The binder covers a mostly helical face of an archaeal GINS subunit domain-containing protein, where a stretch rich in acidic side chains lies beside a patch of aromatic and aliphatic ones. All structures and binding effects here are computed predictions rather than laboratory measurements.

Target: MAKEENFDIKTEYEKISKKYKLPEFEKINDDFEIDFIEKKEFLTRAIRRRMNDKLLFFARIIENVIYPNSHSQIIAYENSVFSEERKLELVKVHKQLMIFERRSLLLDIETAEEKDIEYIRDLLLRWEEFKNELKEVAETMQESWKTNIEEKEERYFG

Starting binder: SYADIVAEHREFVQDLRELVQEQIAEIEQRSGERAERQLARLRRLLRLLDENRDNPAAVRFIFLEAHGFLHLLREKQPDDPRIQRFERFFFGDQ

Modelled complex:
């Protein structure tokens, strides 16, 4: 028997959005994929947690650039072209991400719907900036891979 | 070695591709706009995986696109070894 298909997270989000004046469903769903939330109960908490999980995933990528672990070959390949100046900029971005993480941790301890909404609103306002930083990091990593592959091909074919 | 990285990447892509296809099959039994939105997202992810089967440089873009789906899987199937392996693959033994 099909279950939960008559439940639409977009409809439930729109009630919250109207009440608290948040952006439209498509905007938040494009970035945070809230369509995959399976339960409507405690929806503001579920949205905040999903947003924080994605933010922490970005923070982990940045951590590998600013505090590299030489045990991983993937990290070594990805980090070869980051300048020290760029790493210092990324430390600042990481600190801003961790401020949001700490807010979410406190809300996991002492939950409040209005506080969840404040977190969601504040992060949505900052997310384009964080996304642009992540895009730049990912593009730099992709270039680092390209450089390493080309150097190895030249040595073997030369 | 680069060859070991490519081999590990191919295993990751294959495992994730299988998980995506399993979820697509489940959602295709449903109807409504939500199912259509979810299928569109998963089919885009499937294309990204197929386009980058041999390209470990795309791993961070794959992970960013897959994030919501992986979050769902961690809730539904927390003991699935494929999901546990993804965390090790992306972050290593840091």
């Amino acid at each position: 028997m099909a279950k939960e298909e008559n439940f639409d997270i977009k409809t439930e989000y729109e009630k919250i959005s109207k009440k608290y004046k948040l952006p439209e469903f498509e905007k938040i769903n494009d970035d945070f994929e809230i369509d995959f939330i399976e339960k409507k109960e405690f929806l503001t908490r579920a949205i905040r947690r999903r947003m924080n999980d994605k933010l922490l995933f970005f923070a982990r990528i940045i951590e590998n650039v600013i505090y590299p672990n030489s045990h991983s070959q993937i990290i070594a390949y990805e980090n070869s072209v980051f300048s020290e100046e760029r790493k210092l900029e990324l430390v600042k971005v990481h600190k801003q991400l961790m401020i949001f993480e700490r807010r979410s941790l406190l809300l996991d301890i002492e939950t409040a719907e209005e506080k969840d909404i404040e977190y969601i609103r504040d992060l949505l306002l900052r997310w384009e900036e964080f996304k642009n930083e992540l895009k730049e990091v990912a593009e730099t990593m992709q270039e680092s891979w390209k450089t390493n592959i080309e150097e190895k091909e030249e040595r073997y074919f030369g | 070695s680069y060859a070991d990285i490519v081999a590990e990447h191919r295993e990751f892509v294959q495992d994730l591709r299988e998980l995506v296809q399993e979820q697509i099959a489940e959602i295709e039994q449903r109807s409504g706009e939500r199912a259509e939105r979810q299928l569109a997202r998963l089919r885009r992810l499937l294309r990204l995986l197929d386009e980058n089967r041999d390209n470990p440089a795309a791993v961070r873009f794959i992970f960013l696109e897959a994030h919501g789906f992986l979050h769902l899987l961690r809730e539904k199937q927390p003991d699935d070894p494929r999901i546990q392996r993804f965390e090790r693959f992306f972050f290593g033994d840091q």

Each mutant is built on the incumbent, the best design so far, and compared with it. Substitutions always refer to the binder.

Under Arg34Lys/Gln38Tyr/Phe91Arg, the predicted affinity moves downward. Arg34, in the binder's second helix, forms a salt bridge with target Asp35 and hydrogen bonds to the backbone of Asp35 and Ile37. Lysine keeps the charge but only grazes these residues, perhaps because it lacks arginine's broad guanidinium group. Tyr38 still rests on target Phe36 but loses the hydrogen bond to the Asp35 backbone, and Arg91 brings a positive charge near target Arg60. Any of these could contribute.

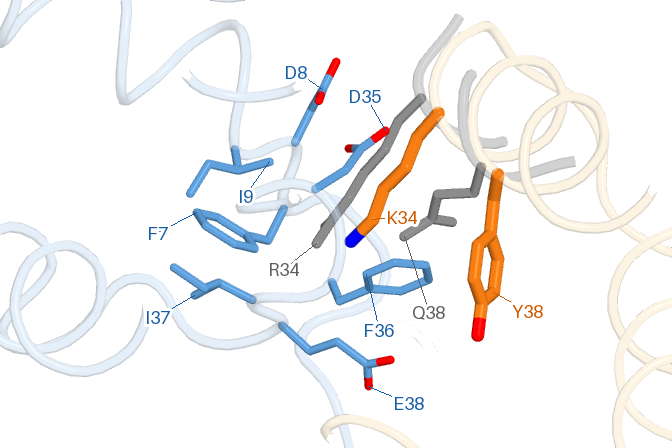
Arg34Lys and Gln38Tyr near target Asp35, Phe36 and Ile37, with old side chains in gray, new ones in orange and target residues in blue. Only one of the repeated predictions is pictured each time, with dashes for its possible hydrogen bonds; the text follows the consensus of the predictions, so the two can differ.

The Arg34Tyr/Ala57Met/His71Trp variant is predicted to bind far less tightly than the incumbent. The model cannot place it reliably, so only the old contacts offer clues. Tyrosine cannot replace Arg34's salt bridge, while larger side chains in the third helix might crowd target Gln142 and Trp145 (at position 57) or Arg50 and Asp53 (at position 71).

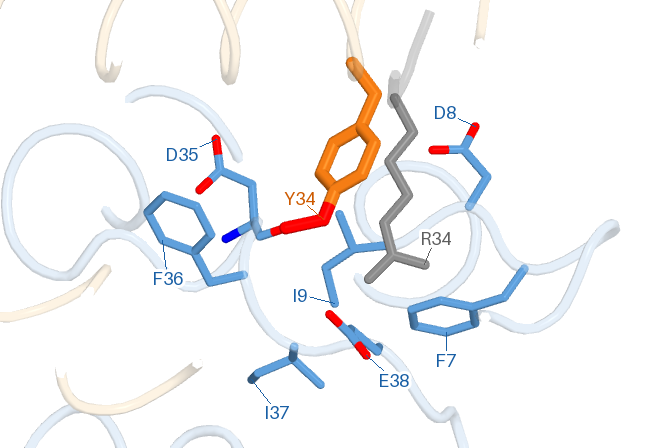
Arg34Tyr with target Phe7, Asp8, Asp35 and Ile37.

The computed outcome of Arg60Lys/Glu75Arg/Phe91Tyr is a complex of about the same stability. Binder Lys60 keeps the salt bridge to target Glu78 and the contact with Ile61, and also reaches Met141, so either basic residue seems to serve. Tyr91 still lies against target Arg60 and adds a hydrogen bond to it. Position 75 has little contact before or after. The incumbent stays.

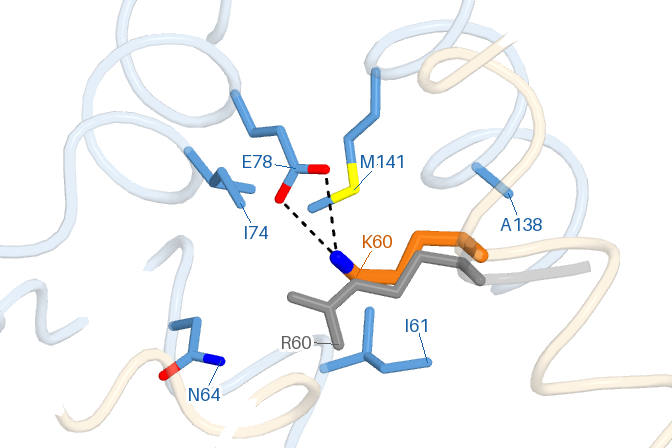
Arg60Lys with target Ile61, Glu78 and Met141.

Introducing Arg30Gln/Phe61Leu/Leu64Gln is expected to lower binding. Binder Leu64, in the third helix, sits against target Phe57 and Leu134, whereas polar glutamine makes only glancing contact. The smaller Leu61 loses Phe61's contact with target Ala138, and Gln30 gives up a salt bridge to target Glu5. Poorer coverage of the hydrophobic patch is a plausible cause.

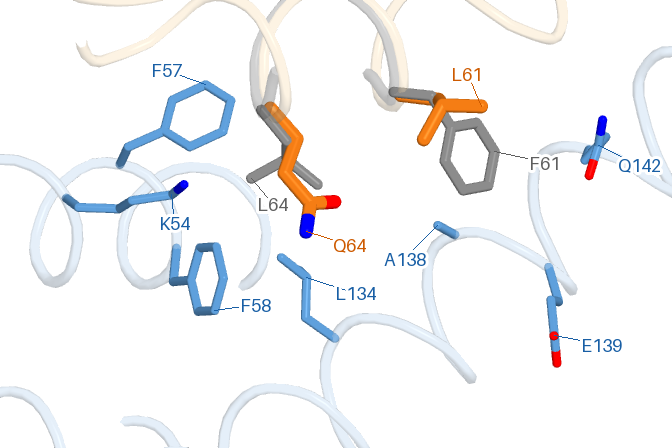
Leu64Gln and Phe61Leu with target Phe57, Leu134 and Ala138.

Under Leu64Tyr/Glu65Lys, the modelled affinity hardly moves, and the incumbent stands. Tyr64 keeps contact with target Leu134 and exchanges Phe57 for Phe58 and Lys54, suggesting that the patch can accept an aromatic ring. Position 65 only brushes target Glu33 with either charge.

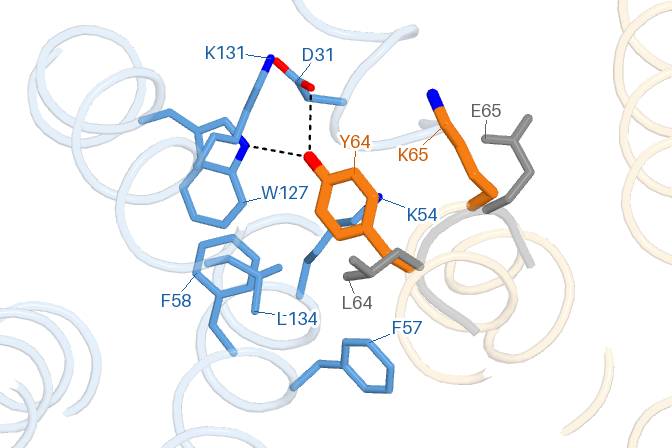
Leu64Tyr and Glu65Lys with target Lys54, Phe57, Phe58 and Leu134.

The Tyr2Phe/His67Ala variant is expected to bind about as tightly as the incumbent, and is not kept. Phe2, in the first helix, still lies on target Trp145, so the hydroxyl appears dispensable. Ala67 retains target Lys54 and touches Phe57 in place of Asp53. Binder His71 loses its hydrogen bond to target Arg50, as in both earlier neutral mutants, which suggests that this bond matters little.

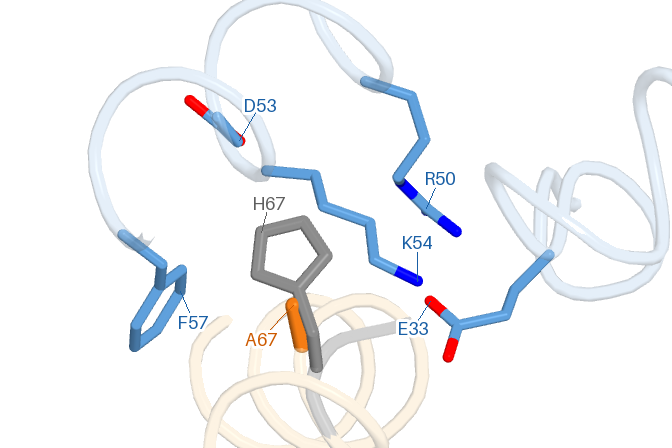
His67Ala with target Asp53, Lys54 and Phe57.

In the model, Ser1Thr/Phe63Asp leaves the complex essentially unchanged. Thr1 preserves a hydrogen bond to target Gln73 that runs through the backbone. Asp63 touches target Phe57 as the phenylalanine does, and the contacts do not explain why trading a ring for a charge is tolerated. Neither substitution is retained.

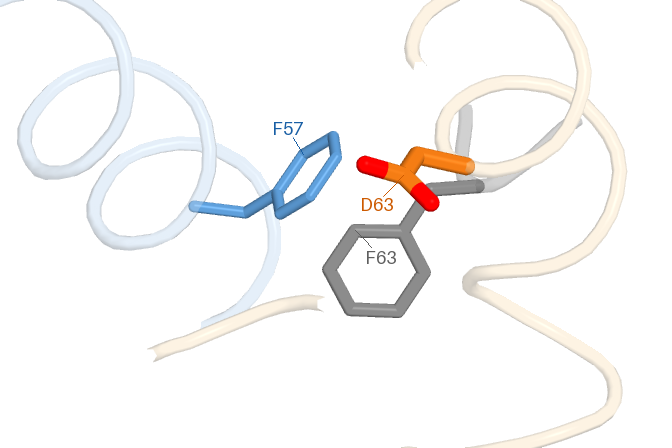
Phe63Asp beside target Phe57.

Introducing Arg34Gly/Arg37Gln/Lys76Glu is predicted to lower binding sharply, and no dependable binding geometry emerges. In the incumbent, Arg37 forms salt bridges with target Asp8 and Asp35 and lies along Lys10 and Phe25, one helical turn from Arg34. Removing both arginines probably strips away much of the attraction to the acidic stretch. Glycine may also loosen the helix, and Glu76 could repel target Glu38.

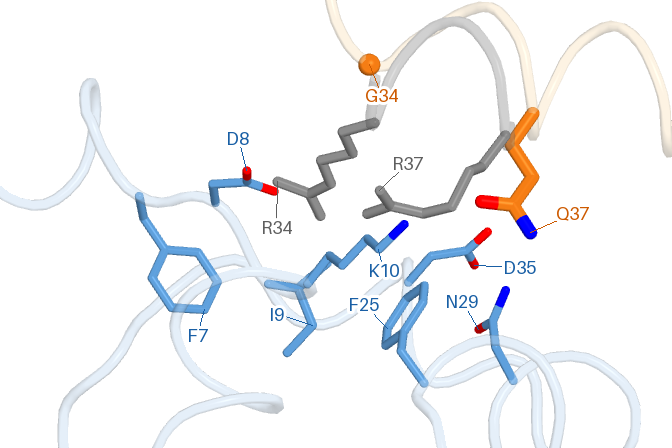
Arg34Gly and Arg37Gln with target Asp8, Lys10, Phe25 and Asp35.

Under Ser1Gly/Tyr2Phe/Gly68Pro, the computed affinity falls. Phe2 remains on target Trp145 and has already appeared in a neutral mutant, so suspicion falls on the other substitutions. Gly1 loses the hydrogen bond to target Gln73. Pro68 touches target Phe32 and Glu33 but forfeits Gly68's backbone hydrogen bonds to Glu33 and Arg50. Proline has no amide hydrogen to donate and may distort the third helix.

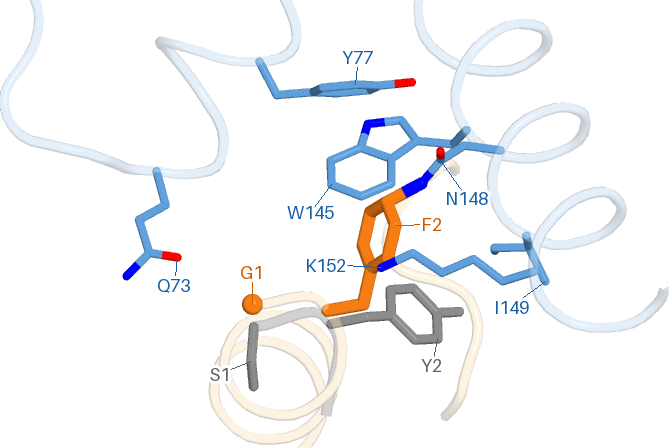
Tyr2Phe and Ser1Gly with target Gln73, Trp145 and Lys152.

The Phe12Leu/Gln14Glu/Arg30Glu variant is predicted to bind more tightly, and it becomes the incumbent with all three substitutions. None of the new side chains makes a steady target contact, and the loop salt bridge from Arg30 to target Glu5 disappears. Elsewhere, binder Ala57, Arg60 and Phe61 gain contacts with target Met141, Ile75 and Ile61, respectively. The third helix may be seating better, but the contacts do not reveal which substitution is responsible.

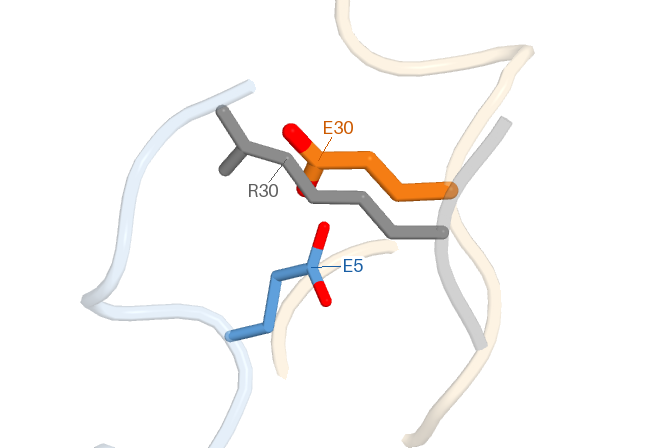
Arg30Glu near target Glu5.

The predicted outcome of Arg37Leu/Phe69Arg is a greatly destabilized complex. Leucine cannot form Arg37's salt bridges to target Asp8 and Asp35, and binder Arg34 and Gln38 lose their salt bridge and hydrogen bond to Asp35 as well. Arg37 may therefore organize its neighbors. Arg69 stays on target Phe36 but loses a backbone hydrogen bond to Glu33, so it may share the cost.

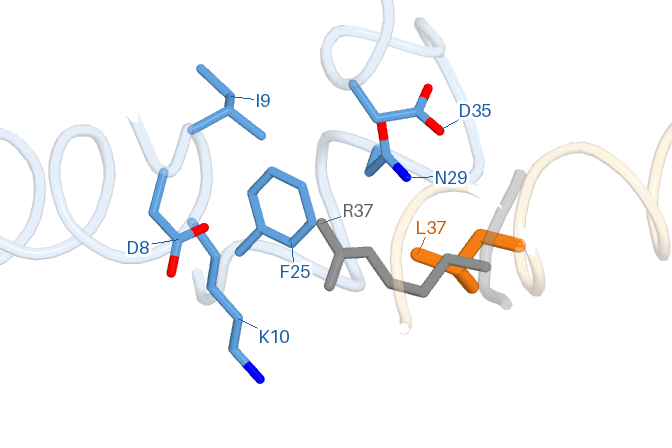
Arg37Leu with target Asp8, Phe25, Asn29 and Asp35.

Introducing Asn55Thr/Lys76Tyr is expected to reduce binding. Tyr76 settles against target Met1, Ala2 and Glu38, but removes a positive charge near that glutamate. Thr55, in a loop, loses light contact with target Gln142 and Trp145. Binder Phe69 also loses its backbone hydrogen bond to target Glu33. Added contact at the target's N-terminus apparently does not compensate.

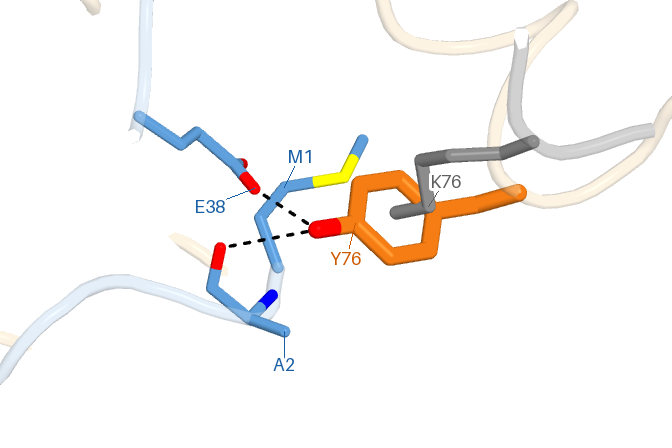
Lys76Tyr with target Met1, Ala2 and Glu38.

Under Tyr2Met/Glu65Asp, the predicted affinity moves upward, and both substitutions pass into the incumbent. Met2 keeps target Trp145 while releasing Ile149 and Lys152, and Asp65 sits near the like-charged target Glu33. Neither local change explains a gain. Binder Phe89, in the fourth helix, now rests on target Ser72 and Ile75, so the benefit may be indirect.

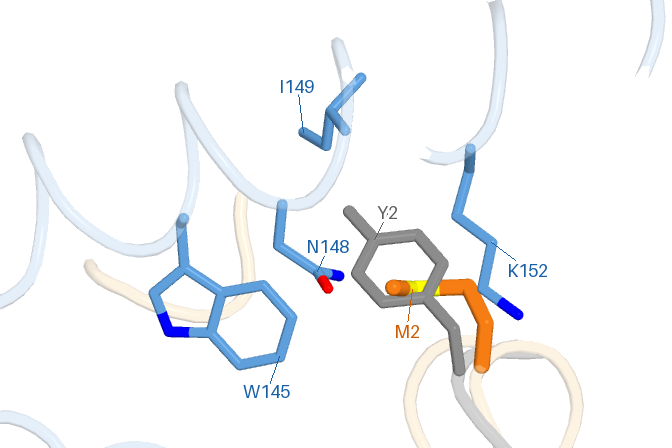
Tyr2Met with target Trp145, Ile149 and Lys152.

The Arg37Ile/Leu64Val variant is predicted to bind much less tightly than the incumbent. Ile37 loses the salt bridges to target Asp8 and Asp35, and binder Arg34 and Gln38 again lose their bonds to Asp35. Leu64 by now spans target Lys54, Phe57, Phe58, Ile61 and Leu134, whereas the shorter valine reaches only the phenylalanines. The acidic stretch and the hydrophobic patch are both affected, so their shares cannot be separated.

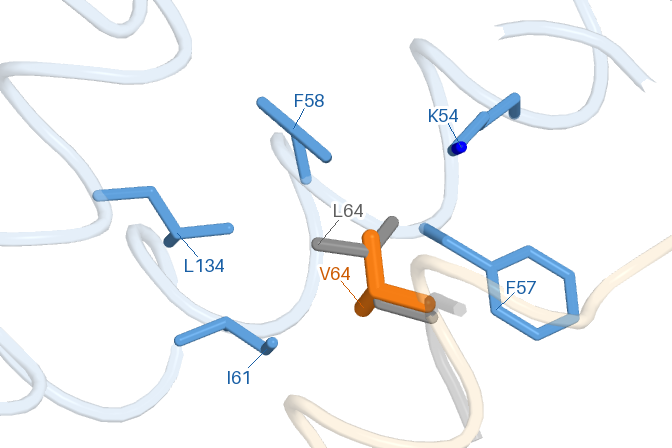
Leu64Val with target Lys54, Phe57, Phe58, Ile61 and Leu134.

The modelled outcome of Glu26Ala/Leu64Ser is a less stable complex. Binder position 26 has no steady target contact in either form, which points toward Ser64, a small polar residue that retains only target Phe57. New salt bridges from binder Arg41 to target Asp30 and from binder Asp65 to target Lys54 apparently fail to offset the losses.

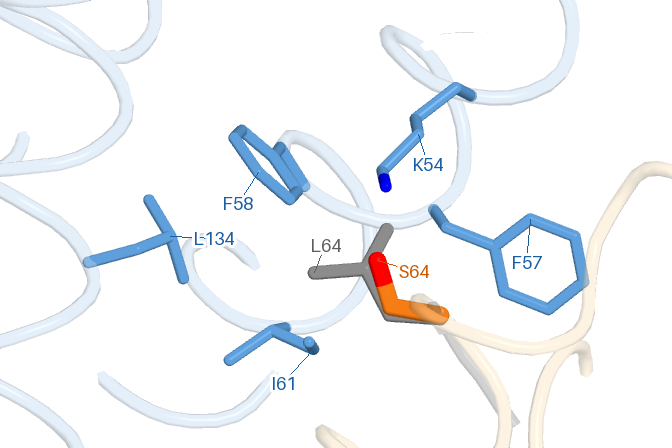
Leu64Ser with target Lys54, Phe57, Phe58, Ile61 and Leu134.

The best design overall carries Tyr2Met/Phe12Leu/Gln14Glu/Arg30Glu/Glu65Asp. It is predicted to bind far better than the starting binder, with a confidently modelled interface in which binder Glu30 now pairs with target Lys3.

Final binder: SMADIVAEHRELVEDLRELVQEQIAEIEQESGERAERQLARLRRLLRLLDENRDNPAAVRFIFLDAHGFLHLLREKQPDDPRIQRFERFFFGDQ

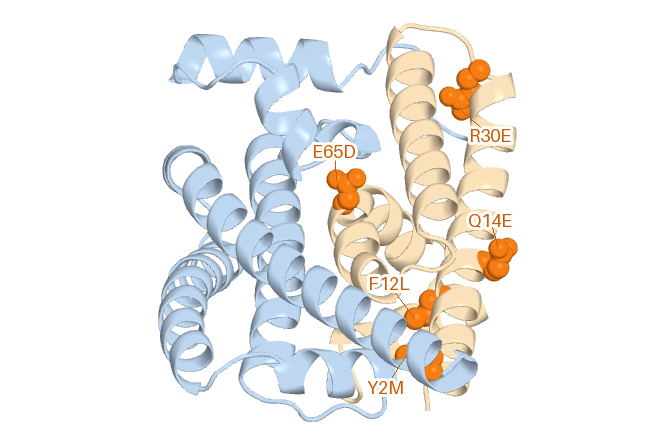
The final complex, with the target in pale blue, the binder in pale orange and the side chains that differ from the start as orange spheres.

Against this target, the predictions favor arginines at binder positions 34 and 37, facing target Asp35 and Asp8, supported by hydrogen bonds from binder Gln38 and Arg41 to the target backbone. Every mutant that replaces Arg34 or Arg37 fares worse, though each carries other substitutions too. On the hydrophobic patch around target Phe57, Phe58 and Leu134, the predictions favor a large, mostly nonpolar side chain at binder position 64, leucine or tyrosine, with Phe61 alongside. Binder position 60 suits a basic residue opposite target Glu78, and position 2 accepts methionine or an aromatic ring against target Trp145. The changes to avoid are removing the second helix's arginines, making position 64 small or strongly polar, and probably putting proline at position 68, whose backbone bonds to the target.